Mutating an antibody Fv against a Flavobacterium DUF5619 domain-containing protein

Target: MKYTEEQILAKAKKVMKDVKGKFYSEDCVEGALYQKADKIISGKNKNKIMPTWNVSIKAIFNNIDILTISDETGEPLFYMNFNTLFFDIEKDERGYFRVGLPRD

Starting Fv: VH: QVQLQESGPGLVKPSQTLSLSCTVSGGSSSISKSYWSWIRQYPGKGLEWIGYISYSGDTYYNPSLKSRITISQHTSENQFSLKLNSVTVADTAVYYCARIPDNSSPVTGDLIWGQGTMVTVSS VL: QSVLTQPPSASGSPGQSVTISCTGTSSDVGGGFSVSWYQHHPGKAPKLIISENNKRPSGVPDRFSGSKSGNTASLTVSGLQAEDEAEYYCSSIIDDNRLVFGGGTKLTVL

Backbone model:
């Protein structure tokens, strides 16, 4: 493991602040689960096997979304909502965002 | 079959606190295992979701109203309540309480509604 | 104004079919979130008539049907009856965080 759980949770909070904006909740980041050999299912790294952190994100009605962060880079890869849709995560000068979704 | 009935004053003066209660009856008489919600409808306009309280006491409030809202659970009385502080004429609406069952994964947000109660904010 | 767009009115004659649309974005209807439909007669509680895009709760007549394609959900009322005259609202979750409603459609039976 290149990153500690504490480092991953801190990154997740930054990512979620950018992604959720005014709808961000301080308690939305619930925990992180390390996965030594994760087969990536979306984005640039699709079909690669790499170490990741799966961060549980609380959504409306206590539904759970998953933010996947690379243990190789400490950067977010993609976001899976509680209806199992995937959105790649990218970053620009305004911060992190989910590709294909509006930015408010 | 669960039934919901709103109660409270029909007229509230500006700057006062609007207090509404929702009585839960029928079906399971327990308030547990649900997300208890408030919604309002402006005259001639659409619906606005206000927020909820879960059976475990977690609350979620619409950010546009968050600073003025309190939703509380009164399980021994099969009731939950809404308080909305510092009301203005803009808060005039029909107020509904509603149940969101916690019987699916994911929870879909489907509503079982009360009858609604009209609240007018006027001097 | 509303995040979910519905036509403000619709009409049909008894026995005909009417379809009411509910159009959102990729972050709500198109984002894989369930769409619900409610029927509201004035003076009564709104009633859930379609759950999870196309499911009818117990007691809802089979002349009510729902579908979803892309960013648009549809409610179809077939075999129109006088009692179907009501307001109809779609609902969905957006941004994984907000329960929202369409602006409503007043259905008139001619």
């Amino acid at each position: 493991m290149k990153y500690t759980e504490e480092q991953i949770l801190a990154k997740a909070k930054k990512v979620m602040k950018d992604v959720k904006g005014k709808f961000y909740s301080e308690d939305c980041v619930e925990g992180a689960l390390y996965q030594k050999a994760d087969k990536i299912i979306s984005g640039k790294n699709k079909n690669k096997i790499m170490p990741t952190w799966n961060v549980s994100i609380k959504a409306i009605f206590n539904n759970i979304d998953i933010l996947t962060i690379s243990d190789e880079t400490g950067e977010p890869l993609f976001y899976m909502n509680f209806n199992t849709l995937f959105f790649d995560i990218e970053k620009d000068e305004r911060g992190y965002f989910r590709v294909g979704l509006p930015r408010d | 079959q669960v039934q919901l009935q709103e109660s409270g004053p029909g007229l509230v003066k500006p700057s006062q606190t609007l207090s509404l209660s929702c009585t839960v009856s029928g079906g399971s008489s327990s308030i547990s295992k649900s997300y208890w919600s408030w919604i309002r409808q402006y005259p001639g306009k659409g619906l606005e979701w206000i927020g909820y309280i879960s059976y475990s006491g977690d609350t979620y409030y619409n950010p546009s109203l968050k600073s003025r809202i309190t939703i509380s659970q009164h399980t021994s009385e099969n009731q939950f309540s809404l308080k909305l502080n510092s009301v203005t004429v803009a808060d005039t609406a029909v107020y509904y309480c509603a149940r969101i069952p916690d019987n699916s994964s994911p929870v879909t947000g489907d509503l079982i509604w009360g009858q609604g109660t009209m609240v007018t904010v006027s001097s | 104004q509303s995040v979910l767009t519905q036509p403000p009115s619709a009409s049909g004659s008894p026995g005909q079919s009417v379809t009411i649309s509910c159009t959102g974005t990729s972050s709500d209807v198109g984002g894989g979130f369930s769409v619900s439909w409610y029927q509201h007669h004035p003076g009564k509680a709104p009633k859930l008539i379609i759950s999870e895009n196309n499911k009818r709760p117990s007691g809802v007549p089979d002349r009510f049907s729902g579908s979803k394609s892309g960013n648009t959900a549809s409610l179809t009322v077939s075999g129109l009856q006088a009692e179907d005259e009501a307001e109809y609202y779609c609902s969905s979750i957006i941004d994984d965080n907000r329960l929202v409603f369409g602006g409503g459609t007043k259905l008139t039976v001619l």

The site centered on the target's Ile60 and Phe61, with Lys20 and Phe23 on one flank and Asn81 to Asn83 nearby. HC and LC mark the binder's heavy and light chains, each numbered sequentially; residues without either label are the target's. All structures and outcomes here were computed, not measured. Each variant was compared with the reference, the best design up to then.

The first variant combined HC Y52R and I100S with LC G32F and F33L. HC Tyr52 and Ile100 had lain against Phe61, the tyrosine also hydrogen-bonding to its backbone. LC Gly32 had made a backbone bond to Asn83, and LC Phe33 had met Phe82. On this prediction, the mutations would make binding far weaker. No reliable pose emerged, perhaps because polar side chains suited Phe61 poorly.

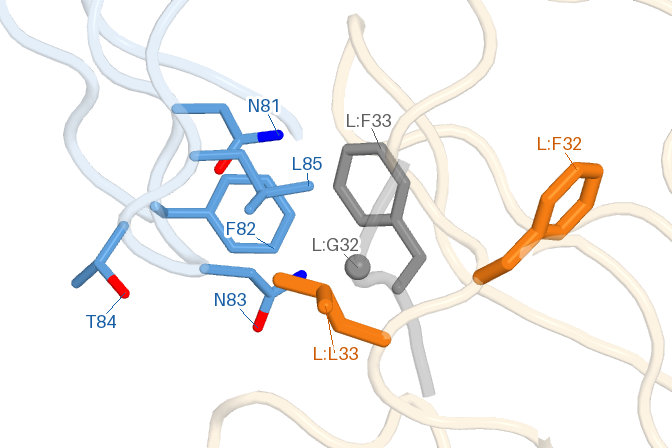
LC F33L and G32F near Asn81 to Leu85, with old side chains gray, new ones orange and target residues blue. Dashes in these pictures mark polar contacts in a single prediction; only those that persist from model to model count as bonds in the text.

Next came HC P106S and V107K with LC F33H and I94T. HC Pro106 and LC Phe33 had touched Phe82, HC Val107 had contacted Phe61 and Asn63, and LC Ile94 had no steady partner. With these, the binder was predicted to hold the target much less firmly. Its placement became uncertain; making the surface facing both phenylalanines more polar was a plausible cause.

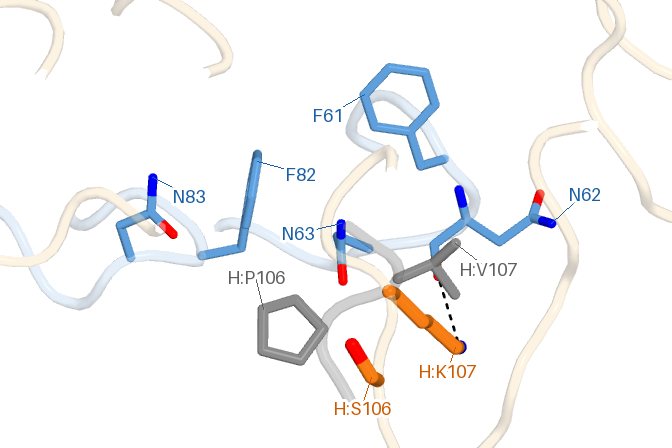
HC V107K and P106S near Phe61, Asn63 and Phe82.

HC Y52H and I100M with LC G32Y and F33L revisited the positions facing Phe61, Asn83 and Phe82. Incorporating them was expected to reduce affinity sharply. Again there was no trustworthy pose, so keeping a ring at HC 52 and a hydrophobe at HC 100 was insufficient in this combination.

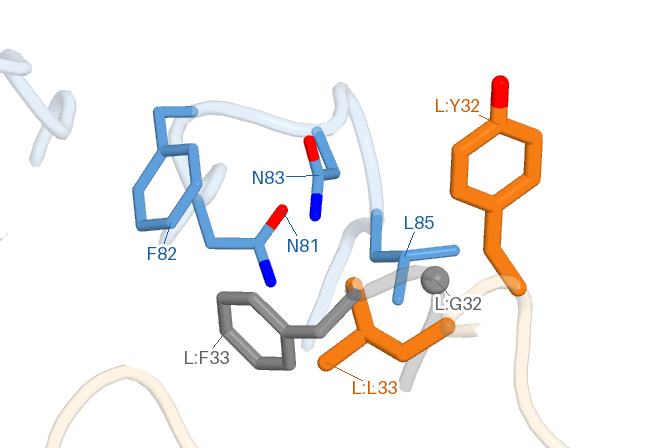
LC G32Y and F33L beside Asn81, Phe82 and Asn83.

HC Y35W came with LC D96H, N97T and R98S. HC Tyr35 had hydrogen-bonded to Phe61's backbone and Asn62. LC Asp96 had formed salt bridges with Lys20 and Arg98, while LC Asn97 and Arg98 had touched Lys20 and Phe23, respectively. Predicted binding was far weaker. The complex was unresolved, possibly from losing both the hydroxyl and the negative charge.

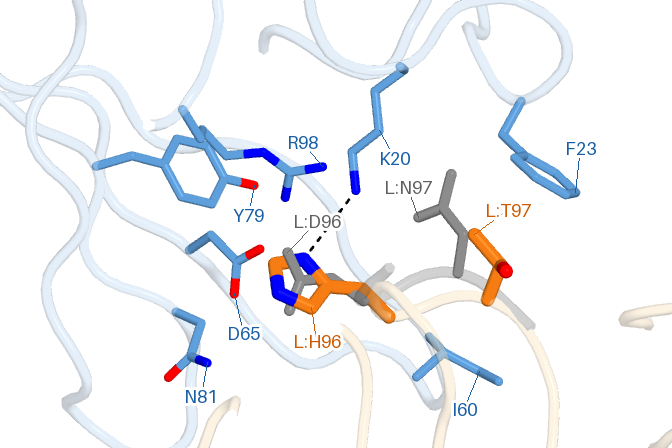
LC D96H and N97T near Lys20, Asp65 and Arg98.

HC Y52F, D58Y and I100V changed two Phe61 neighbors and an aspartate that had grazed Asn62. The modelled binder held the target much less firmly. No dependable pose resulted. Phenylalanine cannot make tyrosine's hydroxyl bond, although the other mutations could also have been responsible.

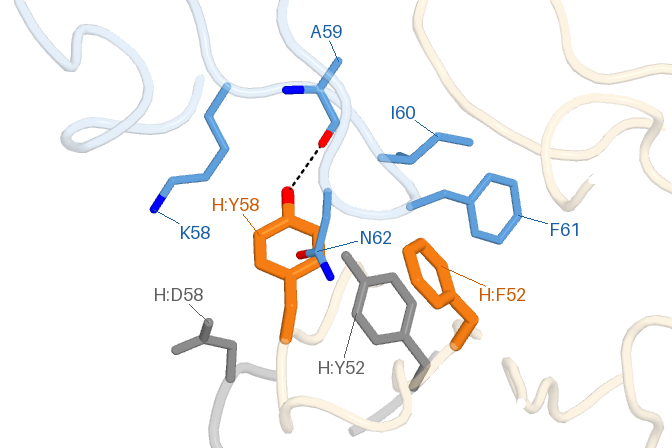
HC Y52F and D58Y near Lys58 to Asn62.

HC Y60F and G109D were joined by LC F33Y and L99T. LC Phe33 had rested on Phe82; the others had only brushed Phe23, Phe61 or Ile60. Incorporating the set greatly reduced predicted affinity. The binder found no clear position, perhaps because aspartate and threonine added polarity beside Phe61.

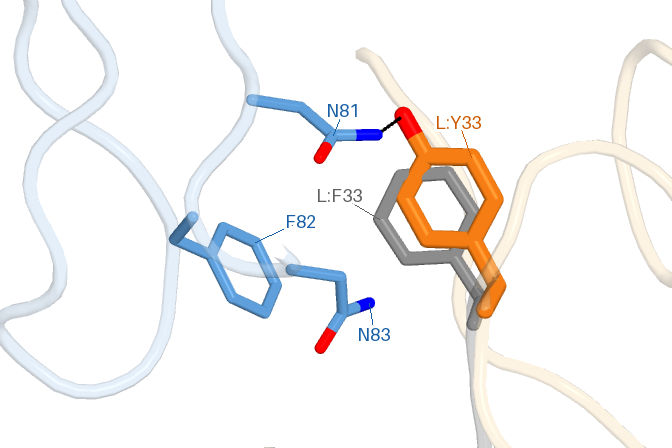
LC F33Y beside Asn81, Phe82 and Asn83.

LC S27L, I93L, N97S and R98L followed. LC Ser27 had skimmed Leu101 and Pro102, and LC Ile93 had touched Ile60, Phe61 and Phe82. LC Asn97 had met Lys20, and LC Arg98 had met Phe23. On this prediction, the mutations would make binding stronger, and all four entered the reference. LC Leu27 settled against Leu101 and Pro102, LC Leu93 kept Ile60 and Phe61, LC Ser97 hydrogen-bonded to Lys20, and LC Leu98 covered Phe23. Elsewhere, HC Tyr60 reached Lys58 and Ala59 and HC Lys66 bonded to Ser25, while backbone bonds to Asn63 and Asn81 disappeared. Better hydrophobic matching probably helped, though no mutation was isolated.

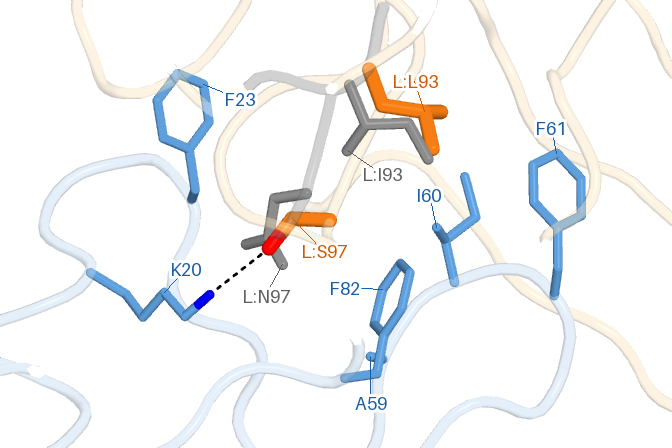
LC I93L and N97S near Lys20, Ile60, Phe61 and Phe82.

HC Y35L and Y52I came with LC D96W and S97M. Both tyrosines had bonded to Phe61's backbone. LC Asp96 had paired backbones with Ile60 and lain against Asp65 and Phe82, and LC Ser97 had bonded to Lys20. The binder was predicted to hold on much less firmly. No credible pose remained, suggesting that hydrophobic bulk could not replace the side-chain hydrogen bonds.

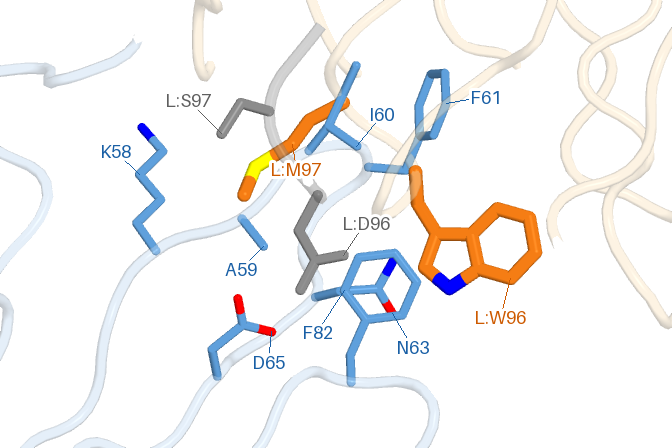
LC D96W and S97M near Ile60, Asp65 and Phe82.

HC Y35L and Y52F with LC L99S changed the same tyrosines and a leucine at the edge of Ile60. Expected affinity dropped sharply. The arrangement was again uncertain, consistent with a need for the hydroxyls directed at Phe61's backbone.

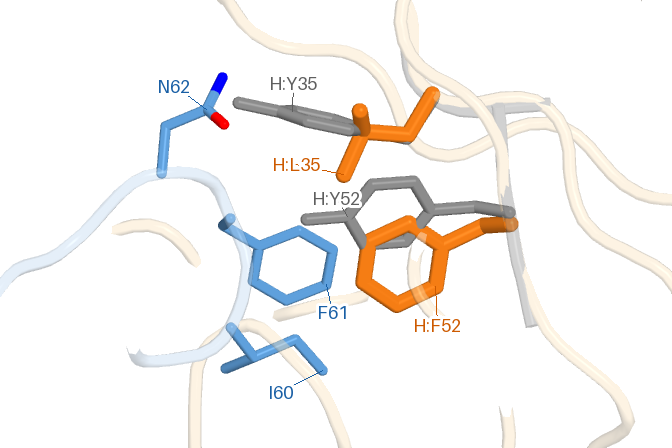
HC Y35L and Y52F beside Ile60, Phe61 and Asn62.

HC Y35F accompanied LC L27V, F33Y and L98G, whose original side chains had contacted Phe61, Leu101 and Pro102, Phe82, and Phe23, respectively. On this prediction, binding would be weaker. HC Phe35 still touched Phe61 but lacked the hydrogen bond. LC Val27 reached only Pro102, LC Tyr33 left Phe82, and LC Gly98 abandoned Phe23. The HC Tyr60 and Lys66 contacts also went. Smaller side chains probably left the flanks poorly covered.

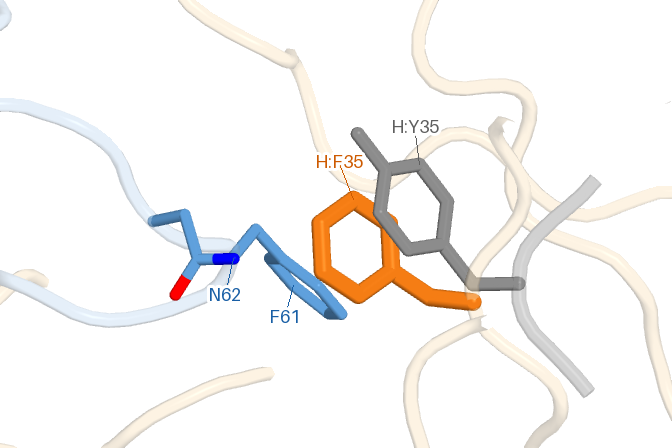
HC Y35F beside Phe61 and Asn62.

LC L27S, F33Y, L93I and S97R altered residues contacting Leu101 and Pro102, Phe82, Ile60 and Phe61, and Lys20. With these, the modelled binder held the target less firmly. LC Tyr33 gained a hydrogen bond to Asn81, and LC Ile93 kept its partners. However, LC Ser27 made only glancing contact, LC Arg97 traded Lys20 for Phe23, and the HC Tyr60 and Lys66 contacts vanished. Those losses apparently outweighed the gains.

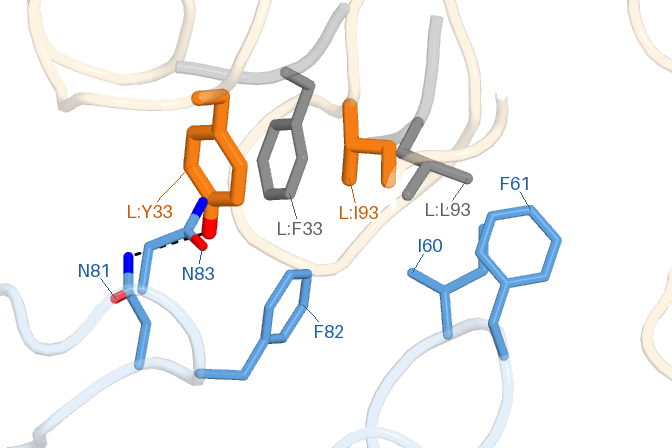
LC L93I and F33Y near Ile60, Phe61 and Asn81 to Asn83.

LC L27P, F33L and L98F replaced residues lying against Leu101 and Pro102, Phe82, and Phe23. Incorporating them was predicted to reduce affinity greatly. LC Phe98 kept Phe23, but LC Pro27 shifted to Gly100 and Leu101, and LC Leu33 had no steady contact. HC Tyr60 and Lys66 again lost their partners, as in every variant replacing LC Leu27, hinting that this leucine helped orient the Fv.

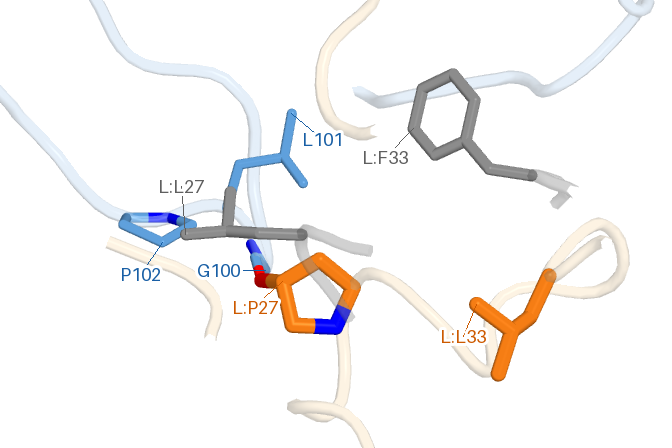
LC L27P and F33L, with Gly100, Leu101 and Pro102 drawn.

HC Y35I and T59W came with LC D96Y. HC Tyr35 had gripped Phe61, HC Thr59 had grazed Lys58, and LC Asp96 had sat among Ile60, Asp65 and Phe82. Predicted binding was far weaker. No convincing pose formed; the missing hydroxyl or crowding by the new rings might explain it.

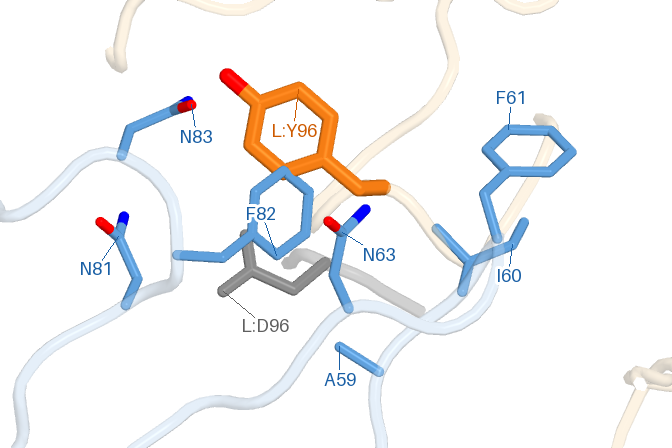
LC D96Y near Ile60, Phe61 and Phe82.

HC V107F was combined with LC S26R and F33Y. HC Val107 had touched Phe61, LC Ser26 had skirted Gly100 to Pro102, and LC Phe33 had met Phe82. The binder was predicted to hold the target more firmly, and all three were carried forward. HC Phe107 lay against Phe61, and LC Arg26 hydrogen-bonded to Gly100's backbone. A larger hydrophobic face and a longer donor were plausible contributors. LC Tyr33 made only faint contact and had also appeared in losing variants, so its role was unclear.

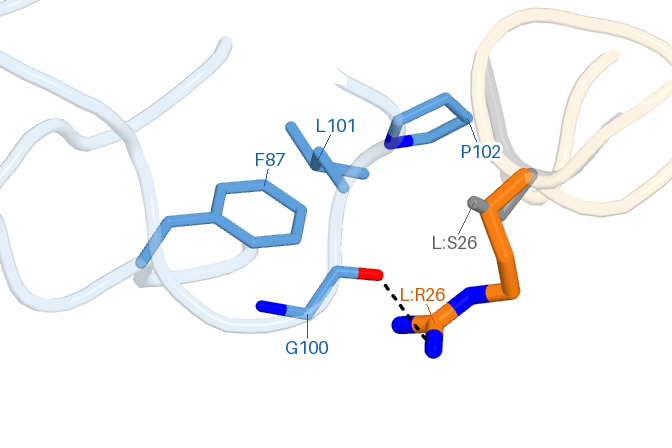
LC S26R near Phe87 and Gly100 to Pro102.

HC Y52A and Y60F came with LC D96Q. HC Tyr52 had contacted Ile60 and Phe61, HC Tyr60 had covered Lys58 to Ile60, and LC Asp96 had bonded to the backbones of Ile60 and Phe82, close to the like-charged Asp65. Incorporating these sharply reduced predicted affinity. LC Gln96 removed that repulsion and hydrogen-bonded to Asp65 and Tyr79, but the bonds to the Phe61 and Phe82 backbones from these positions disappeared. HC Phe60 left Lys58 and Ala59, and bonds to Ser25 and Lys20 were lost too, probably outweighing any benefit.

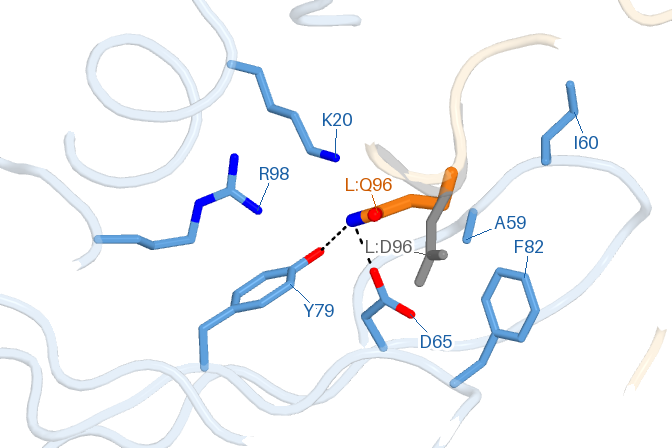
LC D96Q near Ile60, Asp65, Tyr79 and Phe82.

The best design, predicted to bind far better than the start, carried HC V107F and LC S26R, S27L, F33Y, I93L, N97S and R98L: VH: QVQLQESGPGLVKPSQTLSLSCTVSGGSSSISKSYWSWIRQYPGKGLEWIGYISYSGDTYYNPSLKSRITISQHTSENQFSLKLNSVTVADTAVYYCARIPDNSSPFTGDLIWGQGTMVTVSS VL: QSVLTQPPSASGSPGQSVTISCTGTRLDVGGGYSVSWYQHHPGKAPKLIISENNKRPSGVPDRFSGSKSGNTASLTVSGLQAEDEAEYYCSSLIDDSLLVFGGGTKLTVL

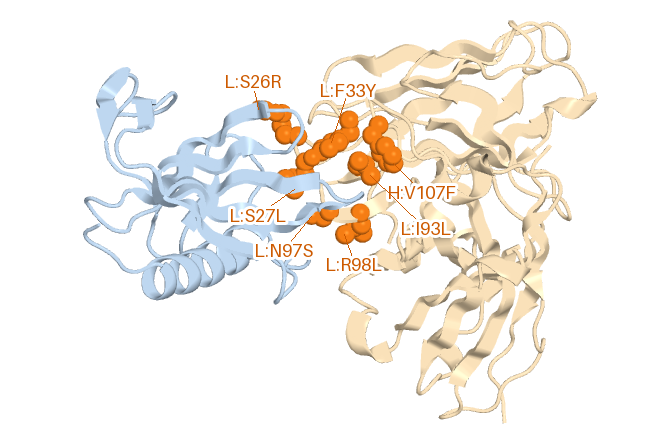
The final complex, with the target pale blue, the binder pale orange and mutated side chains as orange spheres.

Overall, the predictions favored enclosing Ile60 and Phe61 with hydrophobic side chains at HC 100, HC 107 and LC 93, while HC Tyr35 and Tyr52 bonded to Phe61's backbone. On the flanks, they favored leucines at LC 27 and 98 for Leu101, Pro102 and Phe23, arginine at LC 26 for Gly100, and LC Asp95 and Ser97 for Lys20. HC Tyr60 along Lys58 to Ile60 and HC Lys66 near Ser25 and Asp27 completed the interface.

The predictions argued against adding polarity around Phe61's ring or replacing HC Tyr35, HC Tyr52, LC Leu27 or LC Asp96, even though that aspartate sat near Asp65. Since mutations always came in groups, these remained inferences about each position.